Researcher: The target is thymidylate kinase from Verrucomicrobiota: MNRLITFEGSEGCGKTTQISLLKEKLETRGETVLVTREPGGTPLGEKIRHLLKDAPEGKGMTDATELLLFSASRAELVTKVIAPALKEGAWVLCDRFTDSTFVYQGIARELPIEFISTLNLFATGDLVPGLTLLLEVSPAKAAERMAHRATRDRIEDEEPEFFDIVREGFVTLAESEPDRIKRINADADPGTVAEIIWTHFLHAFPA

The starting nanobody, numbered sequentially rather than by an antibody scheme, is: EVQLVESGGGVVQPGGSLRLSCVASRITSEFSLVAWYRQTPGNQRDWLATINILGSSAYADSVKGRFTVSRDNAKNTVYLQMNSLRPEDTALYYCRDGSGKYWGQGTLVTVSS

The two are predicted to dock like this:
């Protein structure tokens, strides 16, 4: 079982906070931990991230282009950062990974699921996370967070129906892989959520 | 594979400080993941610290609190700031790309009174 742990969920569900808390917990035990994110995490990947999220040139991007740019960033990140770090015995905590592409591009954009599965295997060199933490917020809390957003990137600008499909898509994916993907109720305070995550970590990675 | 070059070594008294530099040979291919190591005669290279492009860093227990790894994107450079140096920090210091296979010449740090 490899030491890649991925965090998934909607925007504003607390991924950054929980990544930081898990890193601290692991480091207290004497573990080596690196944090990264997708898209991005390499010099090339950070430019791709800008194209996907914020660049004016990315407006009107086709769904196929979107998929391929995410995949390109992923291929670079795995080869240059994730795989080398895992090989040296580090834990890697990654904000989004292949499951995001499956849900956003596959389910929500309706791109071919079988192709996406093949593309993910190619981009990652068959690397599969040892644990995926899906942070879920209640519909009421999700609506509250969306109402407070003043500025949204290109993907965040989609209609509310898109995000309903994304939320449902993550649930479907989690139910299909319950050993790897753990659904985390993220409505509770950050400390409580972190304790729940720690319990899942200990079960996934017994001493 | 990115070639990395170490510099900044020298002689310093116990309790002193030094800053080592690690420079990538190509500006466009540089800093996905960089790790620092050191080696004393007759021993294996010991890992010290790692940093990625997002500034996420990790440290070996032996140097936590004394050494800091950082990066300067404009100069395509990774630094190792070494504070509160001790005689046992005397070693040849290396940086390496996390995906790379080859070691550079290293830079020598000598801590003696």
């Amino acid at each position: 079982m490899n030491r890649l742990i991925t965090f998934e969920g909607s925007e504003g569900c607390g991924k950054t906070t929980q990544i930081s808390l898990l890193k601290e917990k692991l480091e207290t035990r004497g573990e080596t931990v690196l944090v990264t994110r997708e898209p991005g995490g390499t010099p090339l990947g950070e430019k791709i991230r800008h194209l996907l999220k914020d660049a004016p040139e990315g407006k009107g991007m086709t769904d196929a282009t979107e998929l391929l740019l995410f995949s390109a960033s992923r291929a670079e990140l795995v080869t240059k950062v994730i795989a080398p770090a895992l090989k040296e015995g580090a834990w890697v905590l990654c904000d989004r990974f292949t499951d995001s592409t499956f849900v956003y591009q596959g389910i929500a954009r309706e791109l071919p699921i079988e192709f996406i599965s093949t593309l993910n295997l190619f981009a990652t060199g068959d690397l599969v996370p040892g644990l995926t933490l899906l942070l879920e917020v209640s519909p009421a809390k999700a609506a509250e967070r969306m109402a407070h957003r003043a500025t949204r990137d290109r993907i965040e600008d989609e209609e509310p129906e898109f995000f309903d499909i994304v939320r449902e898509g993550f649930v479907t994916l989690a139910e299909s892989e319950p050993d790897r993907i753990k659904r985390i109720n993220a409505d509770a305070d950050p400390g409580t959520v972190a304790e729940i995550i720690w319990t899942h970590f200990l079960h996934a990675f017994p001493a | 594979e990115v070639q990395l070059v170490e510099s900044g070594g020298g002689v310093v008294q116990p309790g002193g400080s030094l800053r080592l530099s690690c420079v990538a040979s190509r500006i466009t291919s540089e800093f996905s993941l960089v790790a620092w190591y050191r080696q004393t005669p007759g021993n294996q290279r010991d890992w010290l610290a790692t940093i990625n492009i997002l500034g996420s860093s990790a440290y070996a227990d032996s140097v936590k609190g004394r050494f800091t790894v950082s990066r300067d994107n404009a100069k395509n450079t990774v630094y190792l700031q070494m504070n509160s140096l001790r005689p046992e920090d005397t070693a040849l210091y290396y940086c390496r790309d996390g995906s790379g296979k080859y070691w550079g010449q290293g830079t020598l740090v000598t801590v003696s009174s």

Modeller: All structures and changes in binding discussed here are computed, and none is confirmed by measurement.

Researcher: The first round pairs Phe31→Met in CDR1 with Ser56→Ile in CDR2. Phe31 grazes the target's Pro43, while Ser56 rests against its Val35 and hydrogen-bonds to that residue's backbone. What happens?

Modeller: The pair scores far below the starting design, which remains the baseline. No reliable binding pose emerges. Isoleucine lacks serine's hydroxyl, which may matter, but either mutation could be responsible.

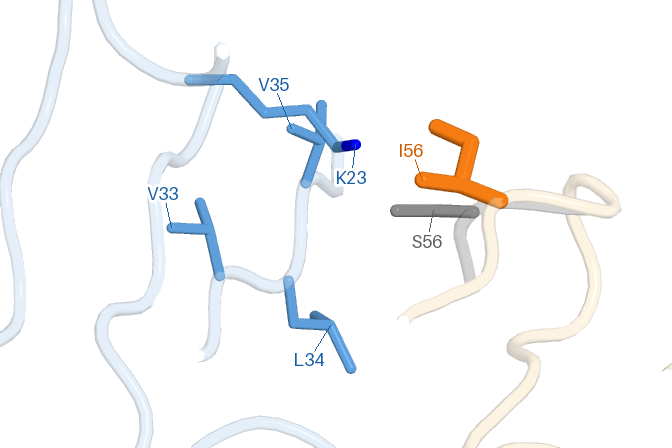
Ser56→Ile near target Lys23 and Val35, with the old side chain gray, the new one orange and target residues blue. Only one of the repeated predictions is pictured each time, with dashes for its possible hydrogen bonds; the text counts only contacts that most of the models share.

Researcher: What about Ser56→Asn alone, at that same contact with Val35?

Modeller: Predicted affinity decreases. Asparagine keeps the hydrogen bond and the packing, and the binder's Tyr37 gains a hydrogen bond to target Glu88. The contacts don't explain the loss, though the larger amide may fit less comfortably against the target's strand.

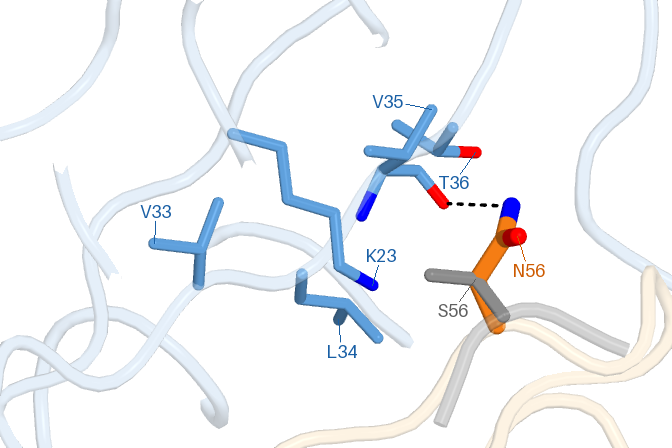
Ser56→Asn beside target Val33, Leu34 and Val35.

Researcher: And Ser56→Trp, putting an aromatic ring where serine meets Val35?

Modeller: Computed binding goes down sharply, and the nanobody has no dependable placement. A site that holds serine close to the target's backbone probably has no room for an indole.

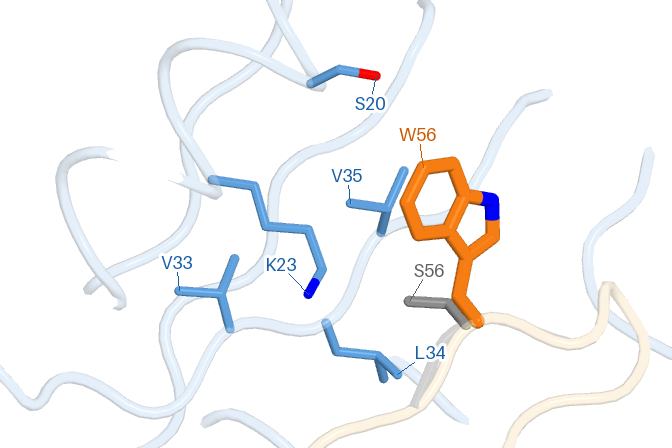
Ser56→Trp near target Ser20, Lys23 and Val35.

Researcher: In CDR3, Arg96 lightly touches the target's Glu88. How does Arg96→Asp fare?

Modeller: It is predicted to be damaging. Aspartate makes no lasting contact, although binder Leu33, Tyr37 and Tyr59 gain contacts with target Pro84, Glu88 and Thr32, respectively. Placing a negative charge near a glutamate plausibly outweighs those gains.

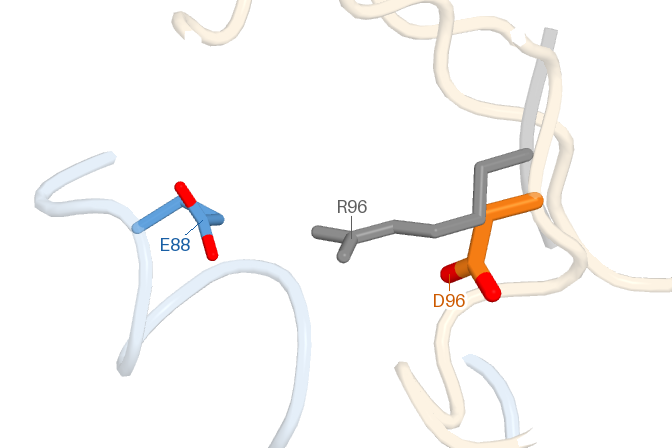
Arg96→Asp with target Glu88.

Researcher: Next come Leu33→Arg and Leu54→Thr. Leu33 in CDR1 leans on target Val81, and Leu54 in CDR2 lies against target Thr36, Arg37 and Gly41.

Modeller: This variant scores far below the baseline and yields no trustworthy pose. Both mutations replace a hydrophobic contact residue with something more polar, a likely cost, but their effects can't be separated.

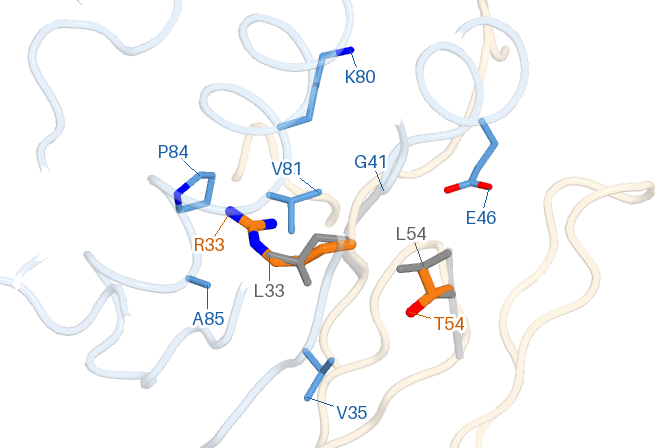
Leu33→Arg and Leu54→Thr, overlaid on the baseline pose near target Gly41, Glu46 and Val81.

Researcher: What about Glu30→Ser with Ile53→Tyr? Both old residues touch the target's Pro43, and Ile53 also covers its Gly41 and Thr42.

Modeller: Predicted affinity increases, and this becomes the baseline. Tyr53 lies across Thr42 and Pro43 and reaches target Glu46, while Ser30 only brushes Pro43 and target Lys80. An aromatic ring is a good partner for proline, and removing an acid near Glu46 might also help. Neither mutation can take the credit alone.

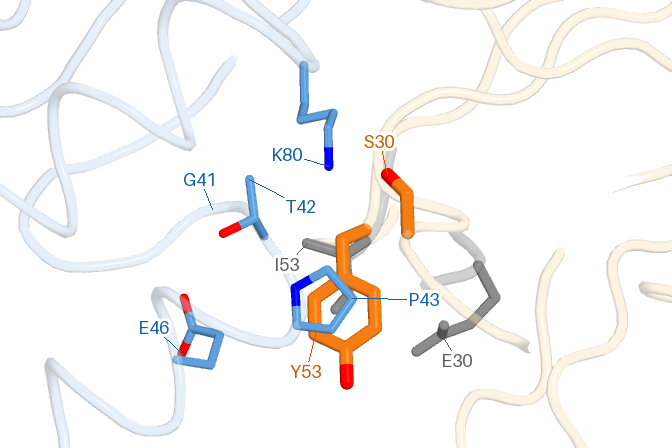
Ile53→Tyr and Glu30→Ser around target Thr42, Pro43, Glu46 and Lys80.

Researcher: On that baseline, take Ser56→Asn with Ser57→Ala. Ser56 bonds to target Val35, and the backbone of Ser57 bonds to target Lys23.

Modeller: Computed binding falls steeply. Both hydrogen bonds survive, but the binder's Leu54 loses touch with target Thr36. A subtle displacement of CDR2 is possible, though the contacts hardly account for so large a drop.

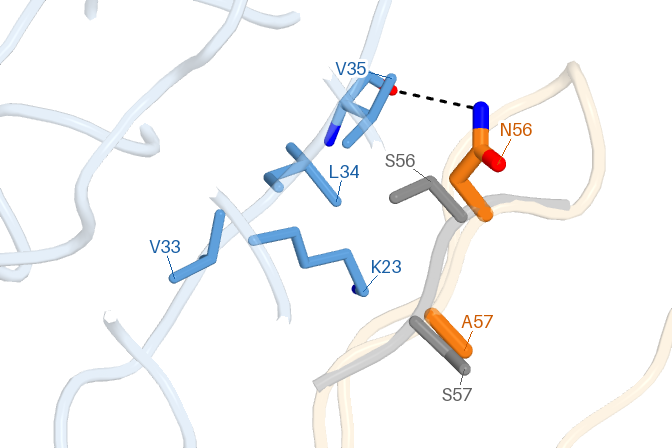
Ser56→Asn and Ser57→Ala beside target Lys23 and Val35.

Researcher: How about Leu54→Ala and Gly98→Ala? Leu54 now touches target Thr36, Arg37, Gly41 and Glu46, while Gly98 in CDR3 just grazes target Pro84.

Modeller: Together they are predicted to be very damaging, with no credible pose. Alanine probably can't fill the space leucine occupies, although the added methyl at position 98 may also contribute.

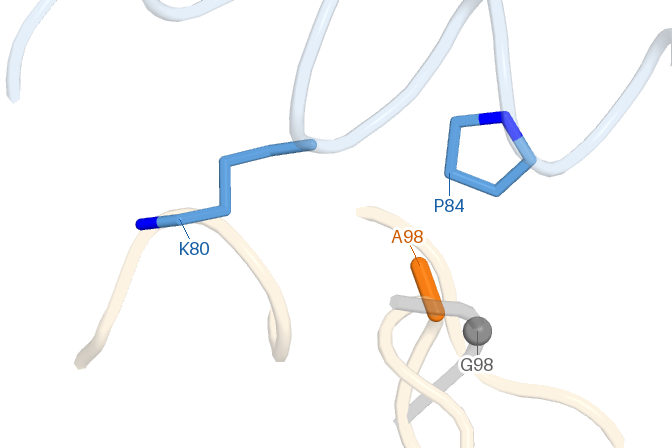
Gly98→Ala, overlaid on the baseline pose near target Lys80 and Pro84.

Researcher: Then Gly98→Ser with Gly100→Glu. Gly98 has that faint contact with Pro84, and Gly100 has no consistent partner.

Modeller: The pair scores above the baseline and replaces it. Ser98 settles against Pro84 and hydrogen-bonds to the backbone of target Lys80. Glu100 has no persistent contact here. The new bond, attraction toward Lys80 or a less flexible loop could each explain the gain.

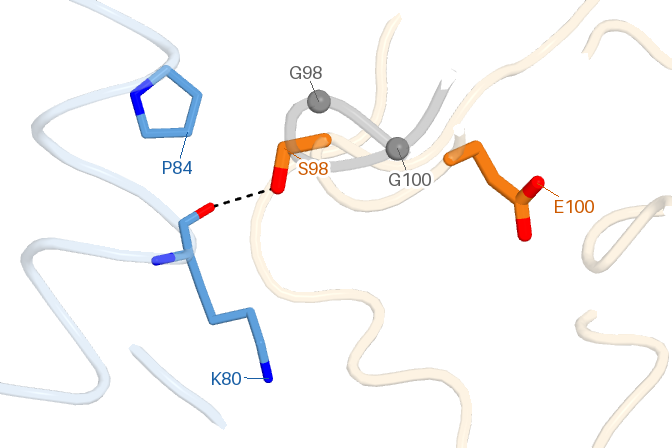
Gly98→Ser and Gly100→Glu near target Lys80 and Pro84.

Researcher: In CDR1, Ser32 sits against target Thr42, and Leu33 against target Val81 and Ala85. What do Ser32→Leu and Leu33→Phe do?

Modeller: Predicted affinity decreases greatly, and no convincing complex forms. Enlarging neighbouring residues may crowd the space between the target's loop and helix, but this round can't say which matters more.

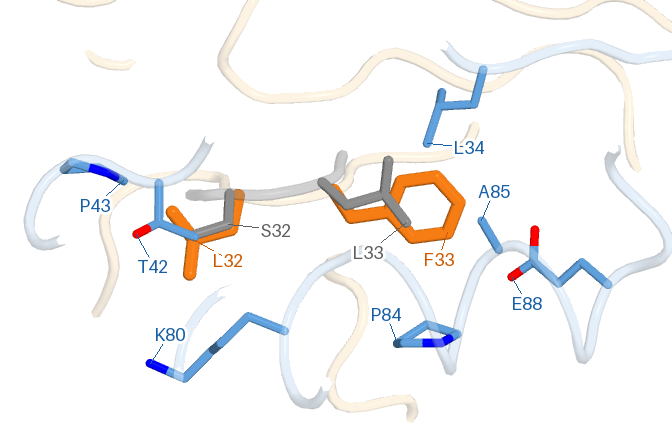
Leu33→Phe and Ser32→Leu near target Thr42, Lys80, Pro84 and Ala85.

Researcher: And Leu54→Val with Ser56→Ala? These shorten the leucine spanning target Thr36, Arg37, Gly41 and Glu46, and the serine bonded to Val35.

Modeller: The result scores far below the baseline. Val54 retains only Glu46, and Ala56 touches Val35 without the hydrogen bond. Elsewhere, binder Ser98 loses its hold on Lys80 and Pro84, and binder Lys101 comes close to the like-charged target Lys87. A weaker CDR2 anchor may let the whole nanobody shift.

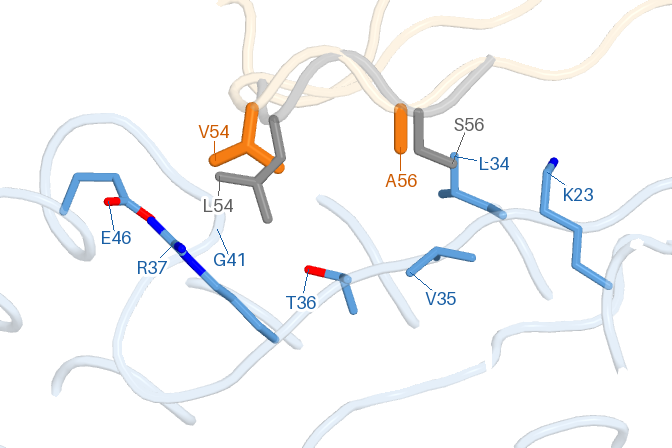
Leu54→Val and Ser56→Ala near target Val35, Thr36, Arg37 and Glu46.

Researcher: Consider Ser32→Val and Ser56→Arg, at the serines touching target Thr42 and Val35, respectively.

Modeller: Computed binding goes down a long way, leaving the pose uncertain. Both sites receive bulkier side chains, so crowding at either is a reasonable guess.

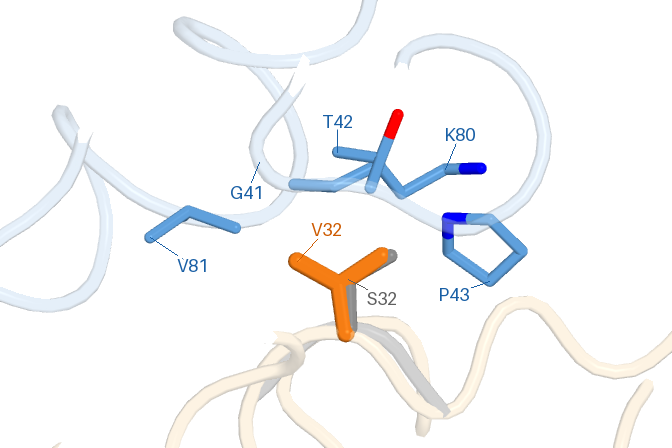
Ser32→Val, overlaid on the baseline pose near target Thr42, Pro43 and Val81.

Researcher: Lys101 in CDR3 makes no regular contact with the target. What does Lys101→Asp do?

Modeller: It is predicted to be advantageous and is carried forward as the baseline. Asp101 has no steady partner either, but other contacts rearrange. Binder Ser30, Leu33 and Tyr53 gain packing on target Pro43, Pro84 and Gly41, respectively. Ser32 leaves Thr42, Leu33 leaves Val81, and Ser98 loses its bond to Lys80. The effect looks indirect: a more negative CDR3 may suit the nearby target Lys80 and Lys87.

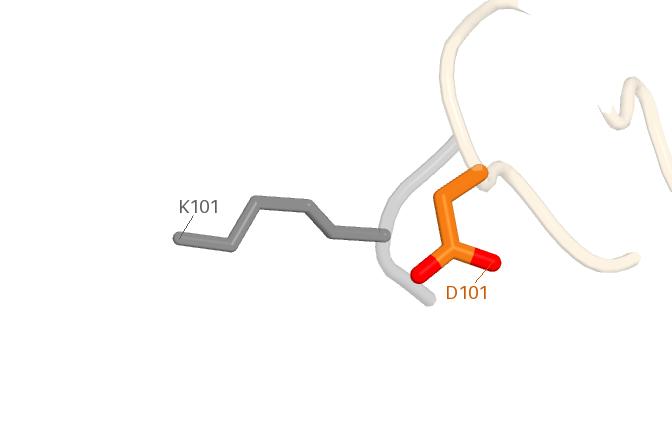
Lys101→Asp, with no target residue close enough to be drawn.

Researcher: What about Ser56→Arg with Ser98→Lys? Ser56 still bonds to target Val35, and Ser98 now only skims target Pro84.

Modeller: That combination is predicted to be severely damaging, with no reliable placement. Arginine may be too big for position 56, and lysine brings positive charge toward the target's Lys80. Either could be enough.

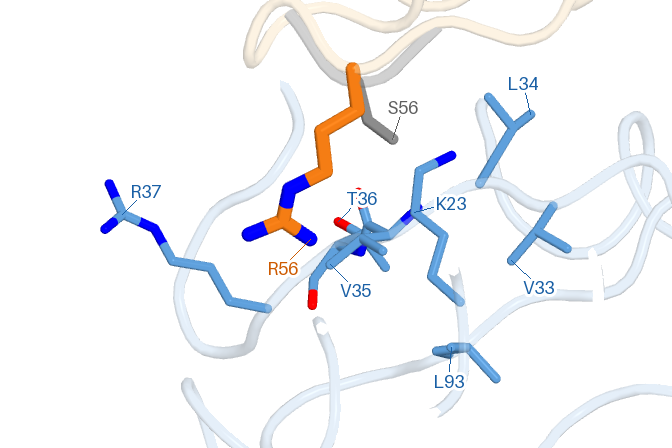
Ser56→Arg, overlaid on the baseline pose near target Lys23, Val35 and Arg37.

Researcher: And Ser32→Leu alone? In this baseline, Ser32 rests against target Lys80.

Modeller: Predicted affinity decreases sharply. Leucine touches more of the target, at Thr42, Pro43, Lys80 and Val81, but the salt bridge that binder Glu100 makes with Lys80 in the baseline disappears. The extra bulk probably disturbs that pairing, so a larger contact surface need not mean a better fit.

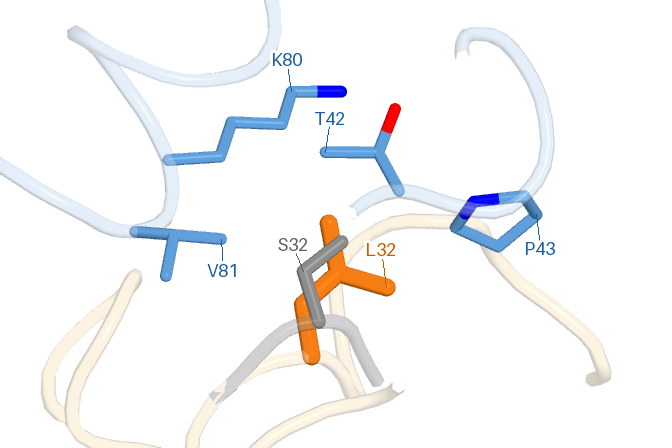
Ser32→Leu among target Thr42, Pro43, Lys80 and Val81.

Researcher: Which design comes out best overall?

Modeller: The one carrying Glu30→Ser, Ile53→Tyr, Gly98→Ser, Gly100→Glu and Lys101→Asp. It scores far above the starting nanobody, and its predicted interface is confident. Its sequence is: EVQLVESGGGVVQPGGSLRLSCVASRITSSFSLVAWYRQTPGNQRDWLATINYLGSSAYADSVKGRFTVSRDNAKNTVYLQMNSLRPEDTALYYCRDSSEDYWGQGTLVTVSS

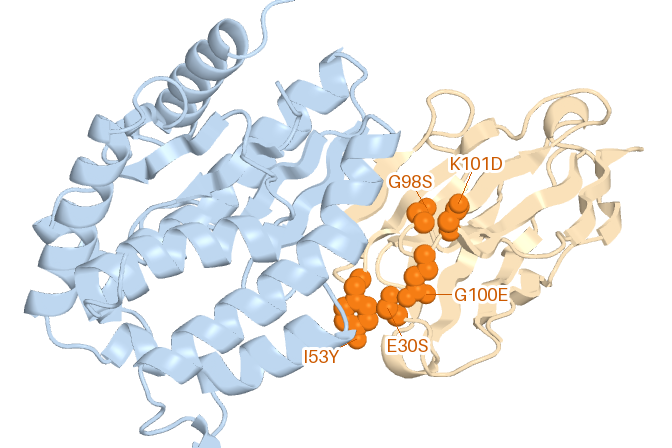
The final complex, with the target pale blue, the binder pale orange and side chains that differ from the start as orange spheres.

Researcher: What does this target want from a binder?

Modeller: The predictions favor a close fit of CDR2 along the target's strand around Val35. Binder Asn52 and Ser56 hydrogen-bond to its backbone, Ser57 bonds to target Lys23, and Trp47 and Thr50 rest on target Thr32 and Leu34. Position 56 appears to need a small hydroxyl side chain, since every variant replacing it scores lower. Leucine's reach seems useful at 54, though it only changes in paired mutations. An aromatic residue at 53 fits over the target's Gly41 to Pro43 loop.

Facing the target's helix, the predictions favor a small residue at binder position 32 and leucine at 33, against Pro84 and Ala85. In CDR3 they favor complementary charges: Arg96 pairs with target Glu88, Glu100 pairs with target Lys80, Ser99 bonds to the Lys80 backbone, and aspartate is preferred to lysine at 101. They argue against bulk at 32 or 56, a shorter side chain at 54, an acid at 96, and positive charge near the target's lysines.